Fitting a nanobody to an RNA-binding domain of Double-stranded RNA-binding protein 1

How can a binder cover greasy side chains while also satisfying the charges and exposed backbone beside them? That is the problem posed by this site on the DRBM domain of Arabidopsis thaliana Double-stranded RNA-binding protein 1, where tyrosines, leucines and a valine lie near an acidic loop residue and the end of a helix. All structures and binding changes here are computational predictions rather than observations.

Target sequence: VFKSRLQEYAQKYKLPTPVYEIVKEGPSHKSLFQSTVILDGVRYNSLPGFFNRKAAEQSAAEVALRELAK

Starting nanobody: EVQLLESGGGEVQPGGSLRLSCAASGFIIRVRRMSWYRQAPGKQREWVSTIYPGGTTEYAESVKGRFTISRDNAKNTLYLQMSSLRAEDTAVYYCARPNSNTTNLYSIDGLVWGQGTLVTVKP

Structure prediction before any mutation:
């Protein structure tokens, strides 16, 4: 939901597609994830400690959308 | 804390030029709509110009061809270059960040505002 909404924002203003970076920590069966989304060079960091990549990316997109809604 | 701080206002002769600046803090202007508004004494605040994410610009008809909105994303600063100034341009000029939910930029509801900078065009 958040990733698709951020993509729509980028498309609306003809910005590059948002890019997600992932930081993974811990052993492979207990990895924790944090993501950063880059919107036209502006970085938004997710909360830490997600149990999968997709959740971390949604958190990063949510952070971006909340800042943009301010 | 989000802040917008306008500067560059002053007195100028008809036909003159000024450049207004708006230093933004607490958010990144590169990915936001940013606008200038103005308010003449005794009148309602009115939209002047908007720059969009991606660089597209719009202008009120009364200022087209005379005013140019721009920004320096590295300095997080919005500009309004005003030329061919007229007495009717006398106003307090405000930098604003439109709310992302705003669909009508002529509306002044829900915007984040600066303190304003006075532009006086003397006869």
């Amino acid at each position: 939901v958040f990733k698709s909404r951020l993509q729509e924002y980028a498309q609306k203003y003809k910005l590059p597609t948002p890019v997600y970076e992932i930081v993974k920590e811990g052993p492979s069966h207990k990895s924790l994830f944090q993501s950063t989304v880059i919107l036209d060079g502006v970085r938004y960091n997710s909360l830490p400690g997600f149990f999968n990549r997709k959740a971390a990316e949604q958190s990063a997109a949510e952070v971006a959308l909340r800042e943009l809604a301010k | 804390e989000v802040q917008l701080l306008e500067s560059g206002g002053g007195e100028v002769q008809p036909g003159g030029s000024l450049r207004l600046s708006c230093a933004a803090s607490g958010f990144i202007i590169r990915v936001r709509r940013m606008s200038w508004y103005r308010q003449a004494p005794g009148k309602q605040r009115e939209w002047v110009s908007t720059i969009y994410p991606g660089g597209t610009t719009e202008y009120a008809e009364s200022v087209k061809g005379r005013f140019t909105i721009s920004r320096d994303n590295a300095k997080n600063t919005l500009y309004l270059q005003m030329s061919s100034l007229r007495a009717e341009d006398t106003a307090v000029y405000y930098c604003a960040r439109p709310n992302s939910n705003t669909t009508n930029l002529y509306s002044i509801d829900g915007l984040v505002w600066g303190q304003g900078t006075l532009v006086t065009v003397k006869p």

The nanobody's CDR1 loop meets target Tyr9, Tyr13, Leu39, Asp40, Val42 and the helix end around Leu68. CDR2 rests on target Tyr13 and Leu15, and CDR3 reaches target Leu68 and Lys70. Each candidate is made from, and compared with, the best design so far, called the parent sequence. Mutations are always in the binder.

What happens with T56E in CDR2 and N104D and D109S in CDR3, where none of the old residues steadily contacts the target? Predicted affinity is about the same, and the parent sequence stays. Glu56 forms a salt bridge with target Lys14, while Asp104 lies against target Arg5 but near the like charge of Glu8. Hydrogen bonds are both made and lost elsewhere, so gains and costs may cancel.

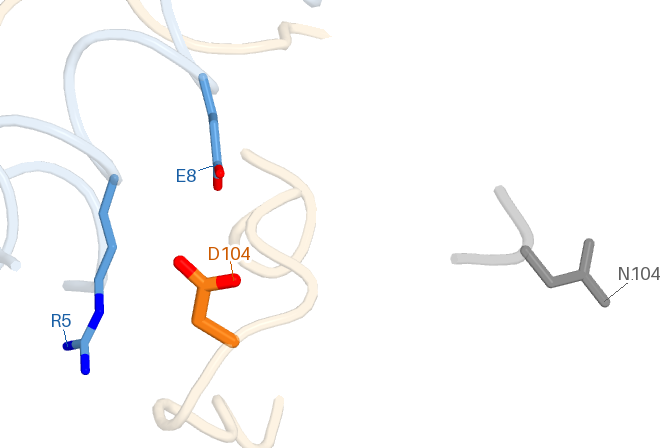
N104D near target Arg5 and Glu8, with the parent overlaid on the new pose, the old side chain gray, the new one orange and target residues blue. Here and below, any dashes link polar atoms that lie close in one sampled model; only those that persist from model to model count as bonds in the text.

Binder Asn99 in CDR3 only grazes target Ala69, so does N99S matter? Predicted binding hardly changes, and the mutation is not kept. Ser99 brushes target Ala69 and Lys70, and binder Ser100 gains a hydrogen bond to the Ala69 backbone, apparently to little effect.

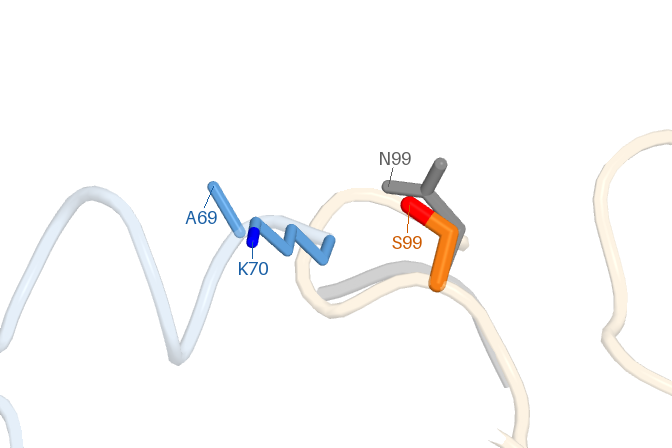
N99S beside target Ala69 and Lys70.

What if N99S comes with Y52V and P98L, where Tyr52 in CDR2 rests on target Tyr13 and Pro98 in CDR3 has no steady contact? This candidate is predicted to bind far more tightly and becomes the parent sequence. Val52 still meets Tyr13, Leu98 grazes target Lys70, and binder Ser99 and Ser100 gain hydrogen bonds to the target backbone at the helix end. Removing the rigid proline may let CDR3 settle there, although no mutation can be credited alone.

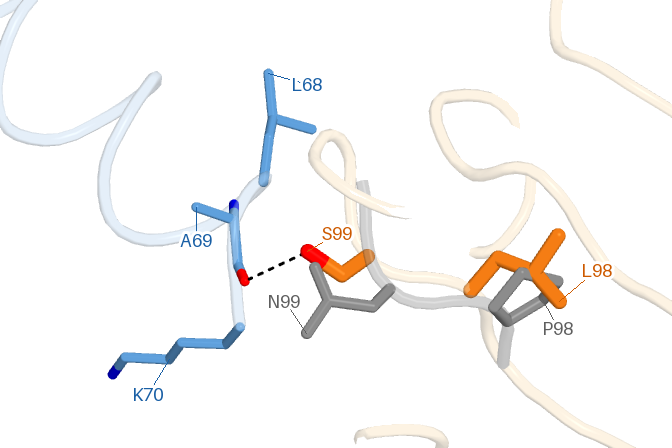
N99S and P98L with target Leu68, Ala69 and Lys70.

Binder Arg32 in CDR1 lies against target Leu68 and hydrogen-bonds to the backbone of Glu67, Leu68 and Lys70. In CDR3, Leu98 and Asn101 skim target Lys70 and Ala69, respectively. How do R32M, L98W and N101E fare together? Predicted affinity falls sharply, and the candidate is dropped. It cannot be placed reliably on the target, so its contacts are unknown. A helix end exposes carbonyl oxygens that suit arginine, and methionine's inability to donate hydrogen bonds to them is one possible cause.

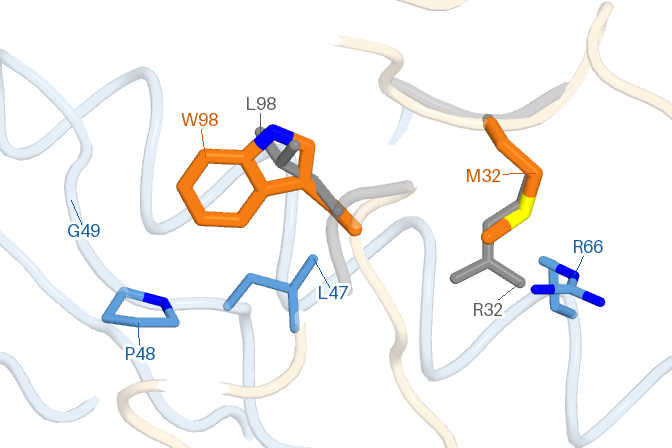
R32M and L98W, parent overlaid, with target Leu47, Pro48, Gly49 and Arg66.

What does I28P do in CDR1, where Ile28 leans on target Val42? It is predicted to weaken binding greatly and is discarded. No trustworthy pose emerges, but proline restricts the backbone and may distort a loop that carries much of the interface.

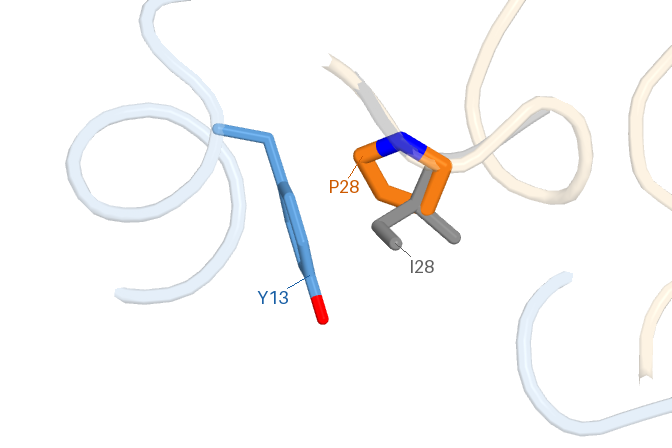
I28P, parent overlaid, with target Tyr13.

Binder Arg30 in CDR1 forms a salt bridge with target Asp40, while binder Ser99 and Ser100 hydrogen-bond to the helix end. What follows from R30H, S99W and S100Y? Predicted affinity is much lower, so the parent sequence stands. The binding geometry is uncertain. Mostly neutral histidine is a poor salt-bridge partner, and two large rings may crowd the helix end, but these effects cannot be separated.

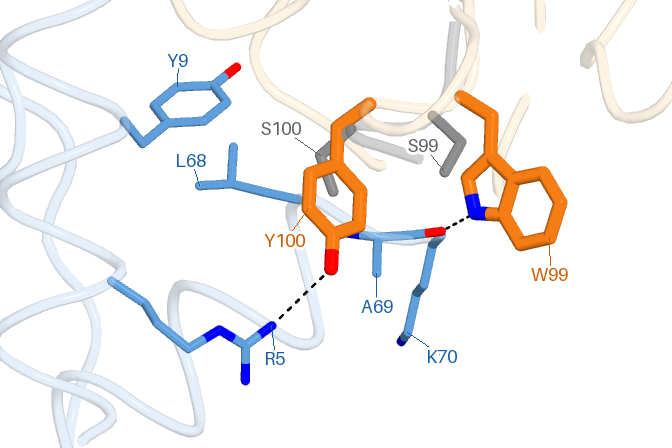
S100Y and S99W with target Arg5, Tyr9, Leu68, Ala69 and Lys70.

Binder Pro53 in CDR2 nestles against target Tyr13 and Leu15, so what does P53A do? The candidate is predicted to bind far more weakly and is set aside, with no dependable pose. The proline ring probably supplies both nonpolar surface and a loop shape that alanine cannot maintain.

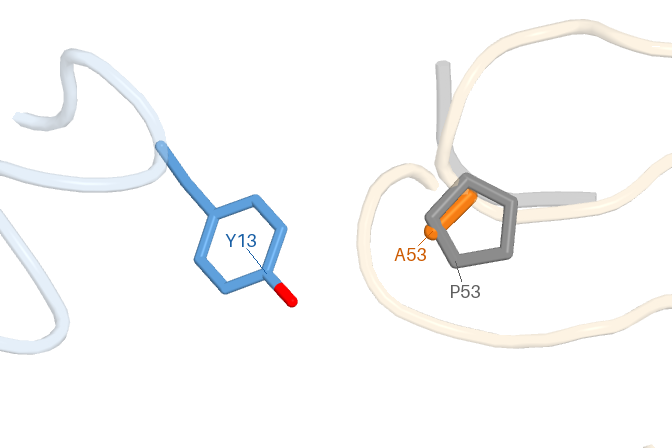
P53A, parent overlaid, with target Tyr13.

What about R32I, V52Y and N101W, which replace the arginine at the helix end, the valine on target Tyr13 and the asparagine grazing target Ala69? Predicted affinity falls a long way, and none is kept. Ile32, Tyr52 and Trp101 touch target Leu68, Tyr13 and Ala69, respectively. However, Arg32's hydrogen bonds are gone, as is the salt bridge from binder Arg30 to target Asp40. Nonpolar contact seems unable to replace these polar links.

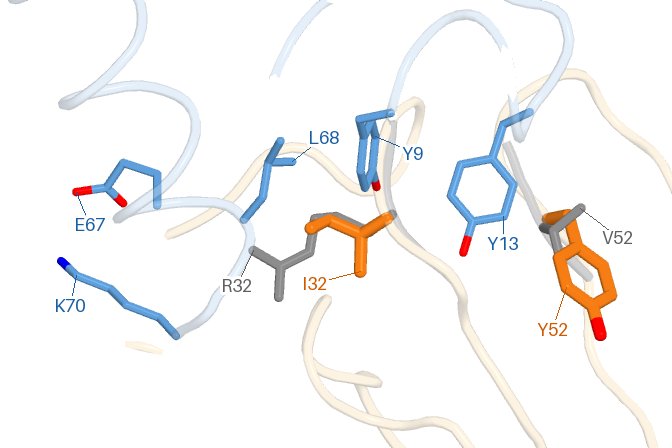
R32I and V52Y with target Tyr9, Tyr13, Glu67, Leu68 and Lys70.

Besides pairing with the charge of target Asp40, binder Arg30 lies against that residue and hydrogen-bonds to its backbone. How does R30N alone compare? It is predicted to weaken binding, so arginine stays. Asn30 still hydrogen-bonds to Asp40 but makes no salt bridge, and binder Arg97 loses its hydrogen bond to target Lys70. The positive charge likely contributes something that neutral hydrogen bonding does not.

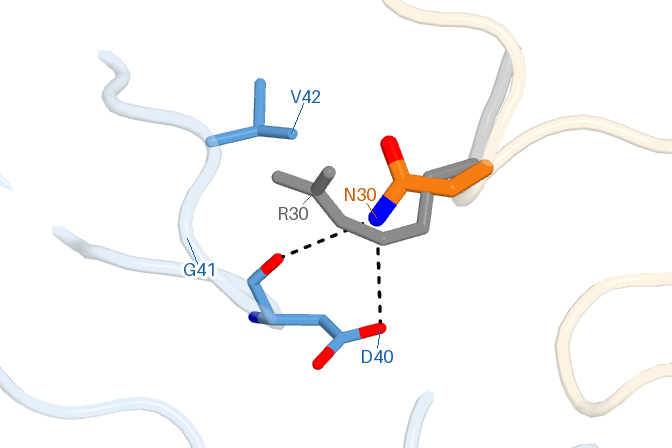
R30N with target Asp40, Gly41 and Val42.

Does T56Q make a difference in CDR2, where Thr56 has no lasting target contact? Predicted affinity is essentially level, and the parent sequence is retained. Gln56 just reaches target Lys14, and binder Arg97 again loses its hydrogen bond to target Lys70. Position 56 appears peripheral, and that bond appears dispensable.

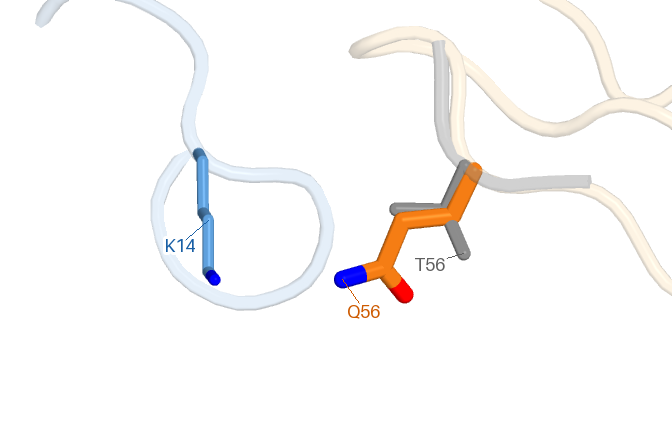
T56Q beside target Lys14.

Binder Ser100 touches target Leu68 and hydrogen-bonds to the backbone of Leu68 and Ala69. What is the effect of S100M? Predicted affinity rises, and this candidate becomes the parent sequence. Met100 gives up the hydroxyl's hydrogen bonds but keeps the backbone-to-backbone bond with Leu68, and it fits against target Tyr9, Leu65, Leu68 and Ala69. Its flexible, nonpolar side chain probably covers a hydrophobic patch that serine is too short to span.

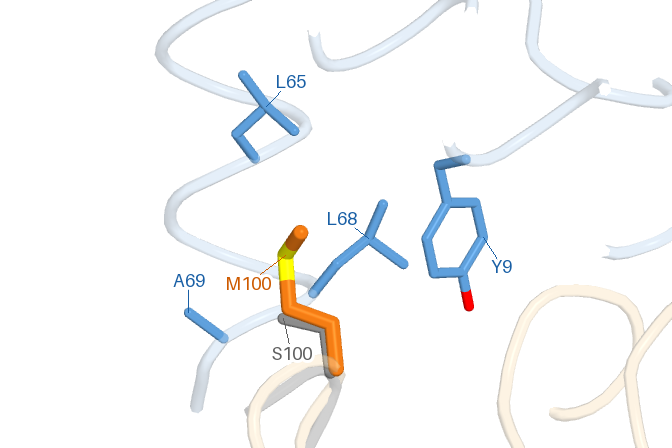
S100M with target Tyr9, Leu65, Leu68 and Ala69.

What does I28Y do to the CDR1 contact between Ile28 and target Val42? The mutation is predicted to strengthen binding and joins the parent sequence. Tyr28 still rests on Val42, and binder Arg30 shifts its packing from target Asp40 to Val42 while keeping the salt bridge. The broad ring may cover the valine better, though the contacts explain the gain only partly.

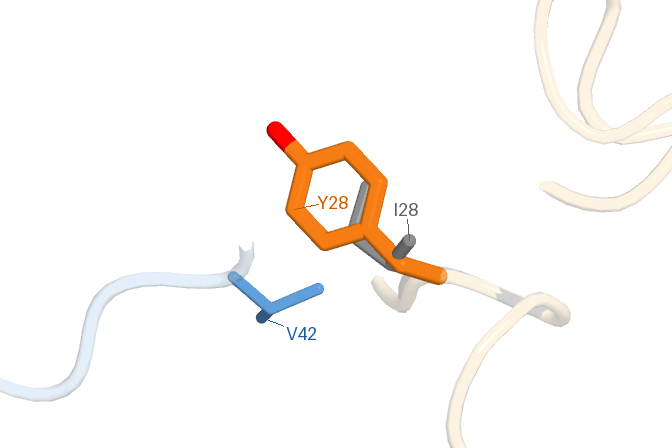
I28Y beside target Val42.

How does R32D fare, reversing the charge of the residue that hydrogen-bonds to target Glu67, Leu68 and Lys70? Predicted affinity is far lower, and Arg32 stays. No reliable pose is found. Aspartate cannot donate hydrogen bonds to carbonyls and is probably repelled by the partial negative charge at the helix end.

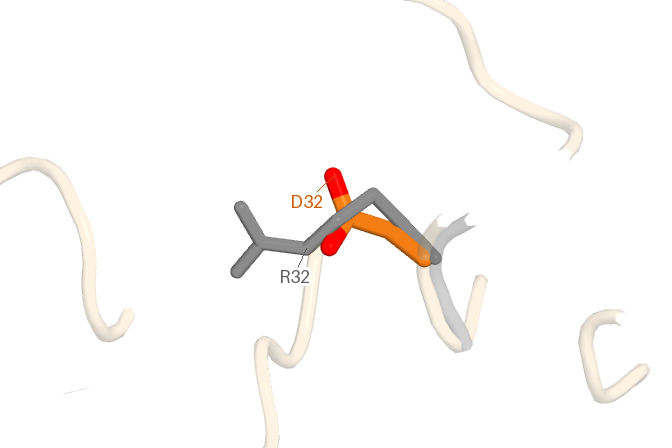
R32D, with the parent overlaid on the new pose.

Binder Arg97 in CDR3 lies along target Lys70, so what comes of R97W? This candidate is predicted to bind much more weakly and is rejected. Its placement is uncertain, and the modest old contact does not explain so large a loss. The rigid ring may disturb the base of CDR3, or the charge may matter.

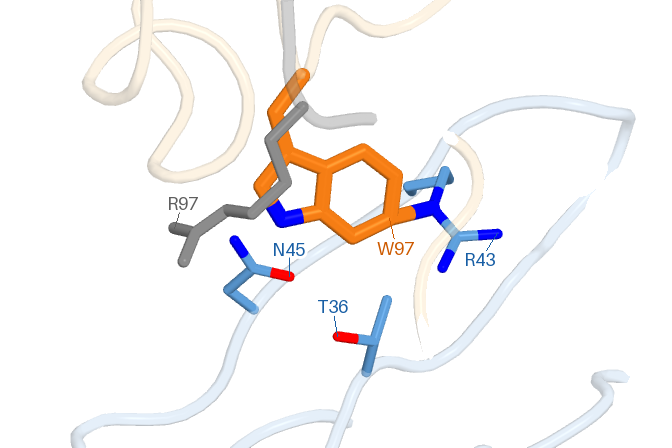
R97W, parent overlaid, with target Thr36, Arg43 and Asn45.

Binder Tyr28 now covers target Val42, binder Ser99 bonds to target Ala69, and binder Met100 spans the hydrophobic patch. What if Y28I, S99N and M100S restore the starting residues? Predicted affinity falls steeply, and the parent sequence holds. Ile28 still meets Val42 and Asn99 touches target Ala69 and Lys70, but Ser100 reaches only Leu68 of the patch. The loss is consistent with undoing two individually favorable mutations.

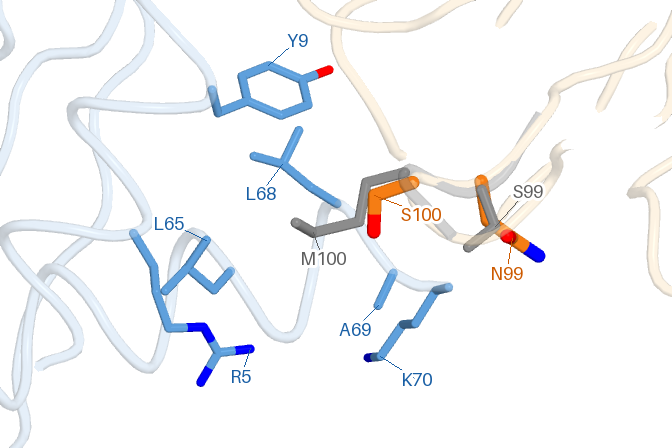
M100S and S99N with target Arg5, Tyr9, Leu65, Leu68, Ala69 and Lys70.

What do R30F, V52I and N101R do, replacing the partner of target Asp40 and Val42, the valine on target Tyr13 and a light contact with target Ala69? Together they are predicted to weaken binding severely and are not adopted. The new contacts cannot be trusted. Losing the salt bridge is a plausible contributor, given R30N, but the other mutations may share responsibility.

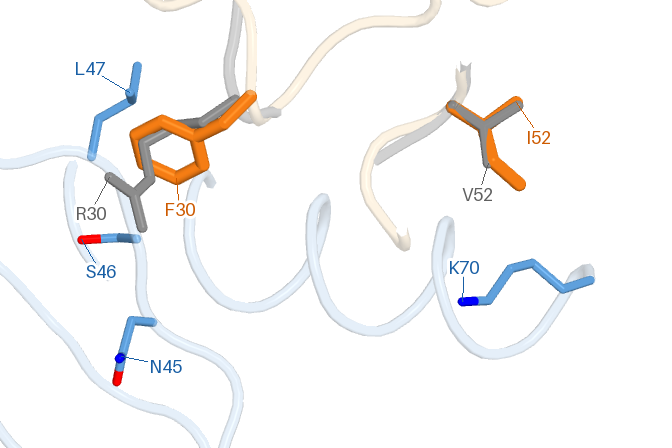
R30F and V52I, parent overlaid, with target Asn45, Ser46, Leu47 and Lys70.

Does V52Y alone matter, with binder Val52 resting on target Tyr13? Predicted affinity is about unchanged, so valine remains. Tyr52 also meets Tyr13, although binder Arg33 loses a hydrogen bond to it. Either side chain seems to serve, which suggests that the earlier gain from Y52V, P98L and N99S owes more to the CDR3 mutations.

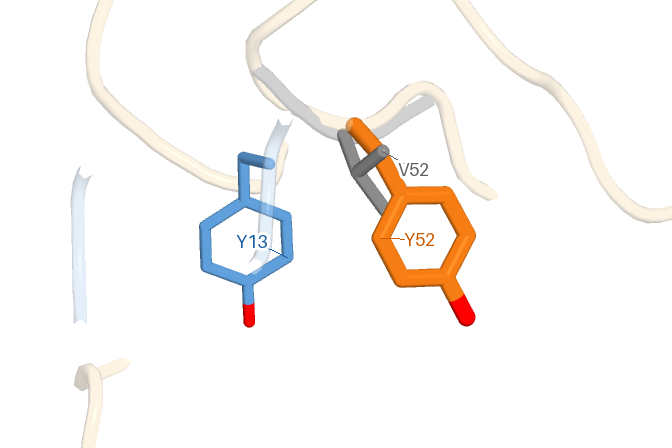
V52Y beside target Tyr13.

How do R32K, P53L and L98D fare, altering the arginine at the helix end, the proline on target Tyr13 and Leu15, and the leucine skimming target Lys70? The candidate is predicted to bind far more weakly and is dropped, without a credible pose. Lysine keeps the charge but lacks arginine's broad array of hydrogen-bond donors. Losing the proline or placing an acid near the helix end could also be responsible.

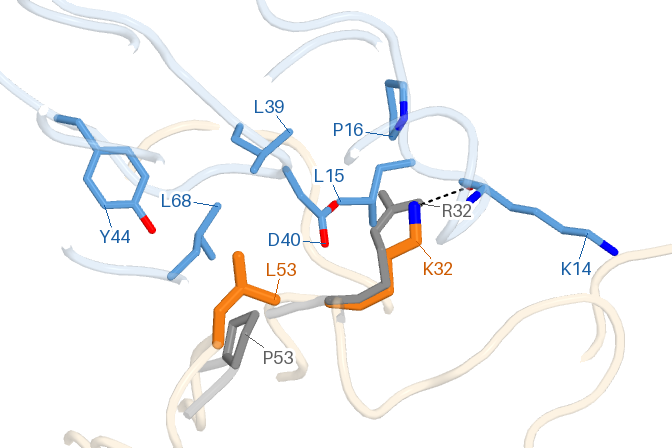
R32K and P53L, parent overlaid, with target residues including Leu15, Leu39, Asp40 and Leu68.

What results from Y28V, P53W and R97D, whose old residues touch target Val42, the Tyr13 and Leu15 pair, and Lys70, respectively? Predicted affinity is much lower, and the parent sequence is kept. The complex is too uncertain to interpret, but the result agrees with the losses predicted when Pro53 or Arg97 is replaced alone.

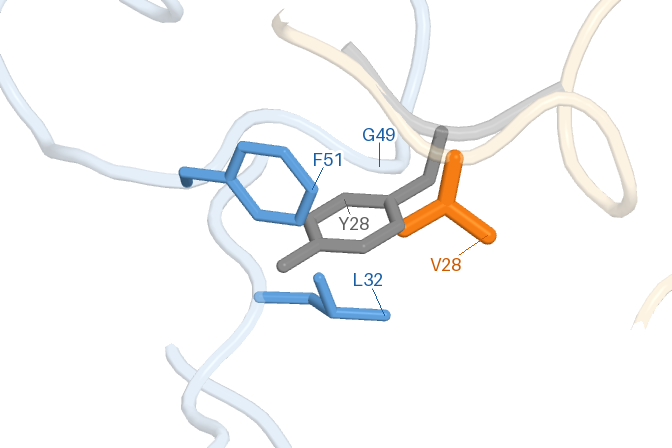
Y28V, parent overlaid, with target Leu32, Gly49 and Phe51.

The best design carries I28Y, Y52V, P98L, N99S and S100M. It is predicted to bind far more tightly than the starting nanobody, and its interface is modelled with confidence.

Final sequence: EVQLLESGGGEVQPGGSLRLSCAASGFYIRVRRMSWYRQAPGKQREWVSTIVPGGTTEYAESVKGRFTISRDNAKNTLYLQMSSLRAEDTAVYYCARLSMNTTNLYSIDGLVWGQGTLVTVKP

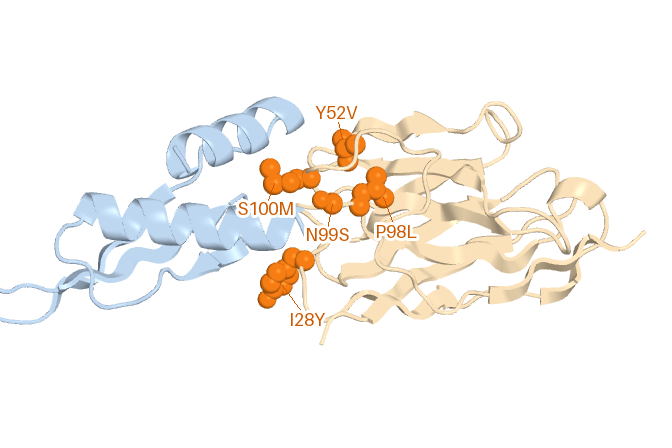
The whole final complex, with the target pale blue, the binder pale orange and the mutated side chains as orange spheres.

The predictions favor a binder that combines polar anchors with nonpolar cover. Arginine at binder position 32 donates hydrogen bonds to the target's helix end, arginine at 30 pairs with target Asp40, and arginine at 97 lies along target Lys70. Methionine at 100 covers target Tyr9, Leu65, Leu68 and Ala69, tyrosine at 28 covers target Val42, and proline at 53 fits target Tyr13 and Leu15. Binder Val31 and Arg33 also sit in the interface, though no candidate tests them.

Binder Leu98 and Ser99 are favored as part of a combination, position 52 accepts valine or tyrosine, and position 56 seems to matter little. The predictions argue against removing the charge at 30, placing an acid at 32, or putting proline at 28, alanine at 53 or tryptophan at 97. Every candidate that replaces binder Arg30, Arg32, Pro53 or Arg97 has lower predicted affinity.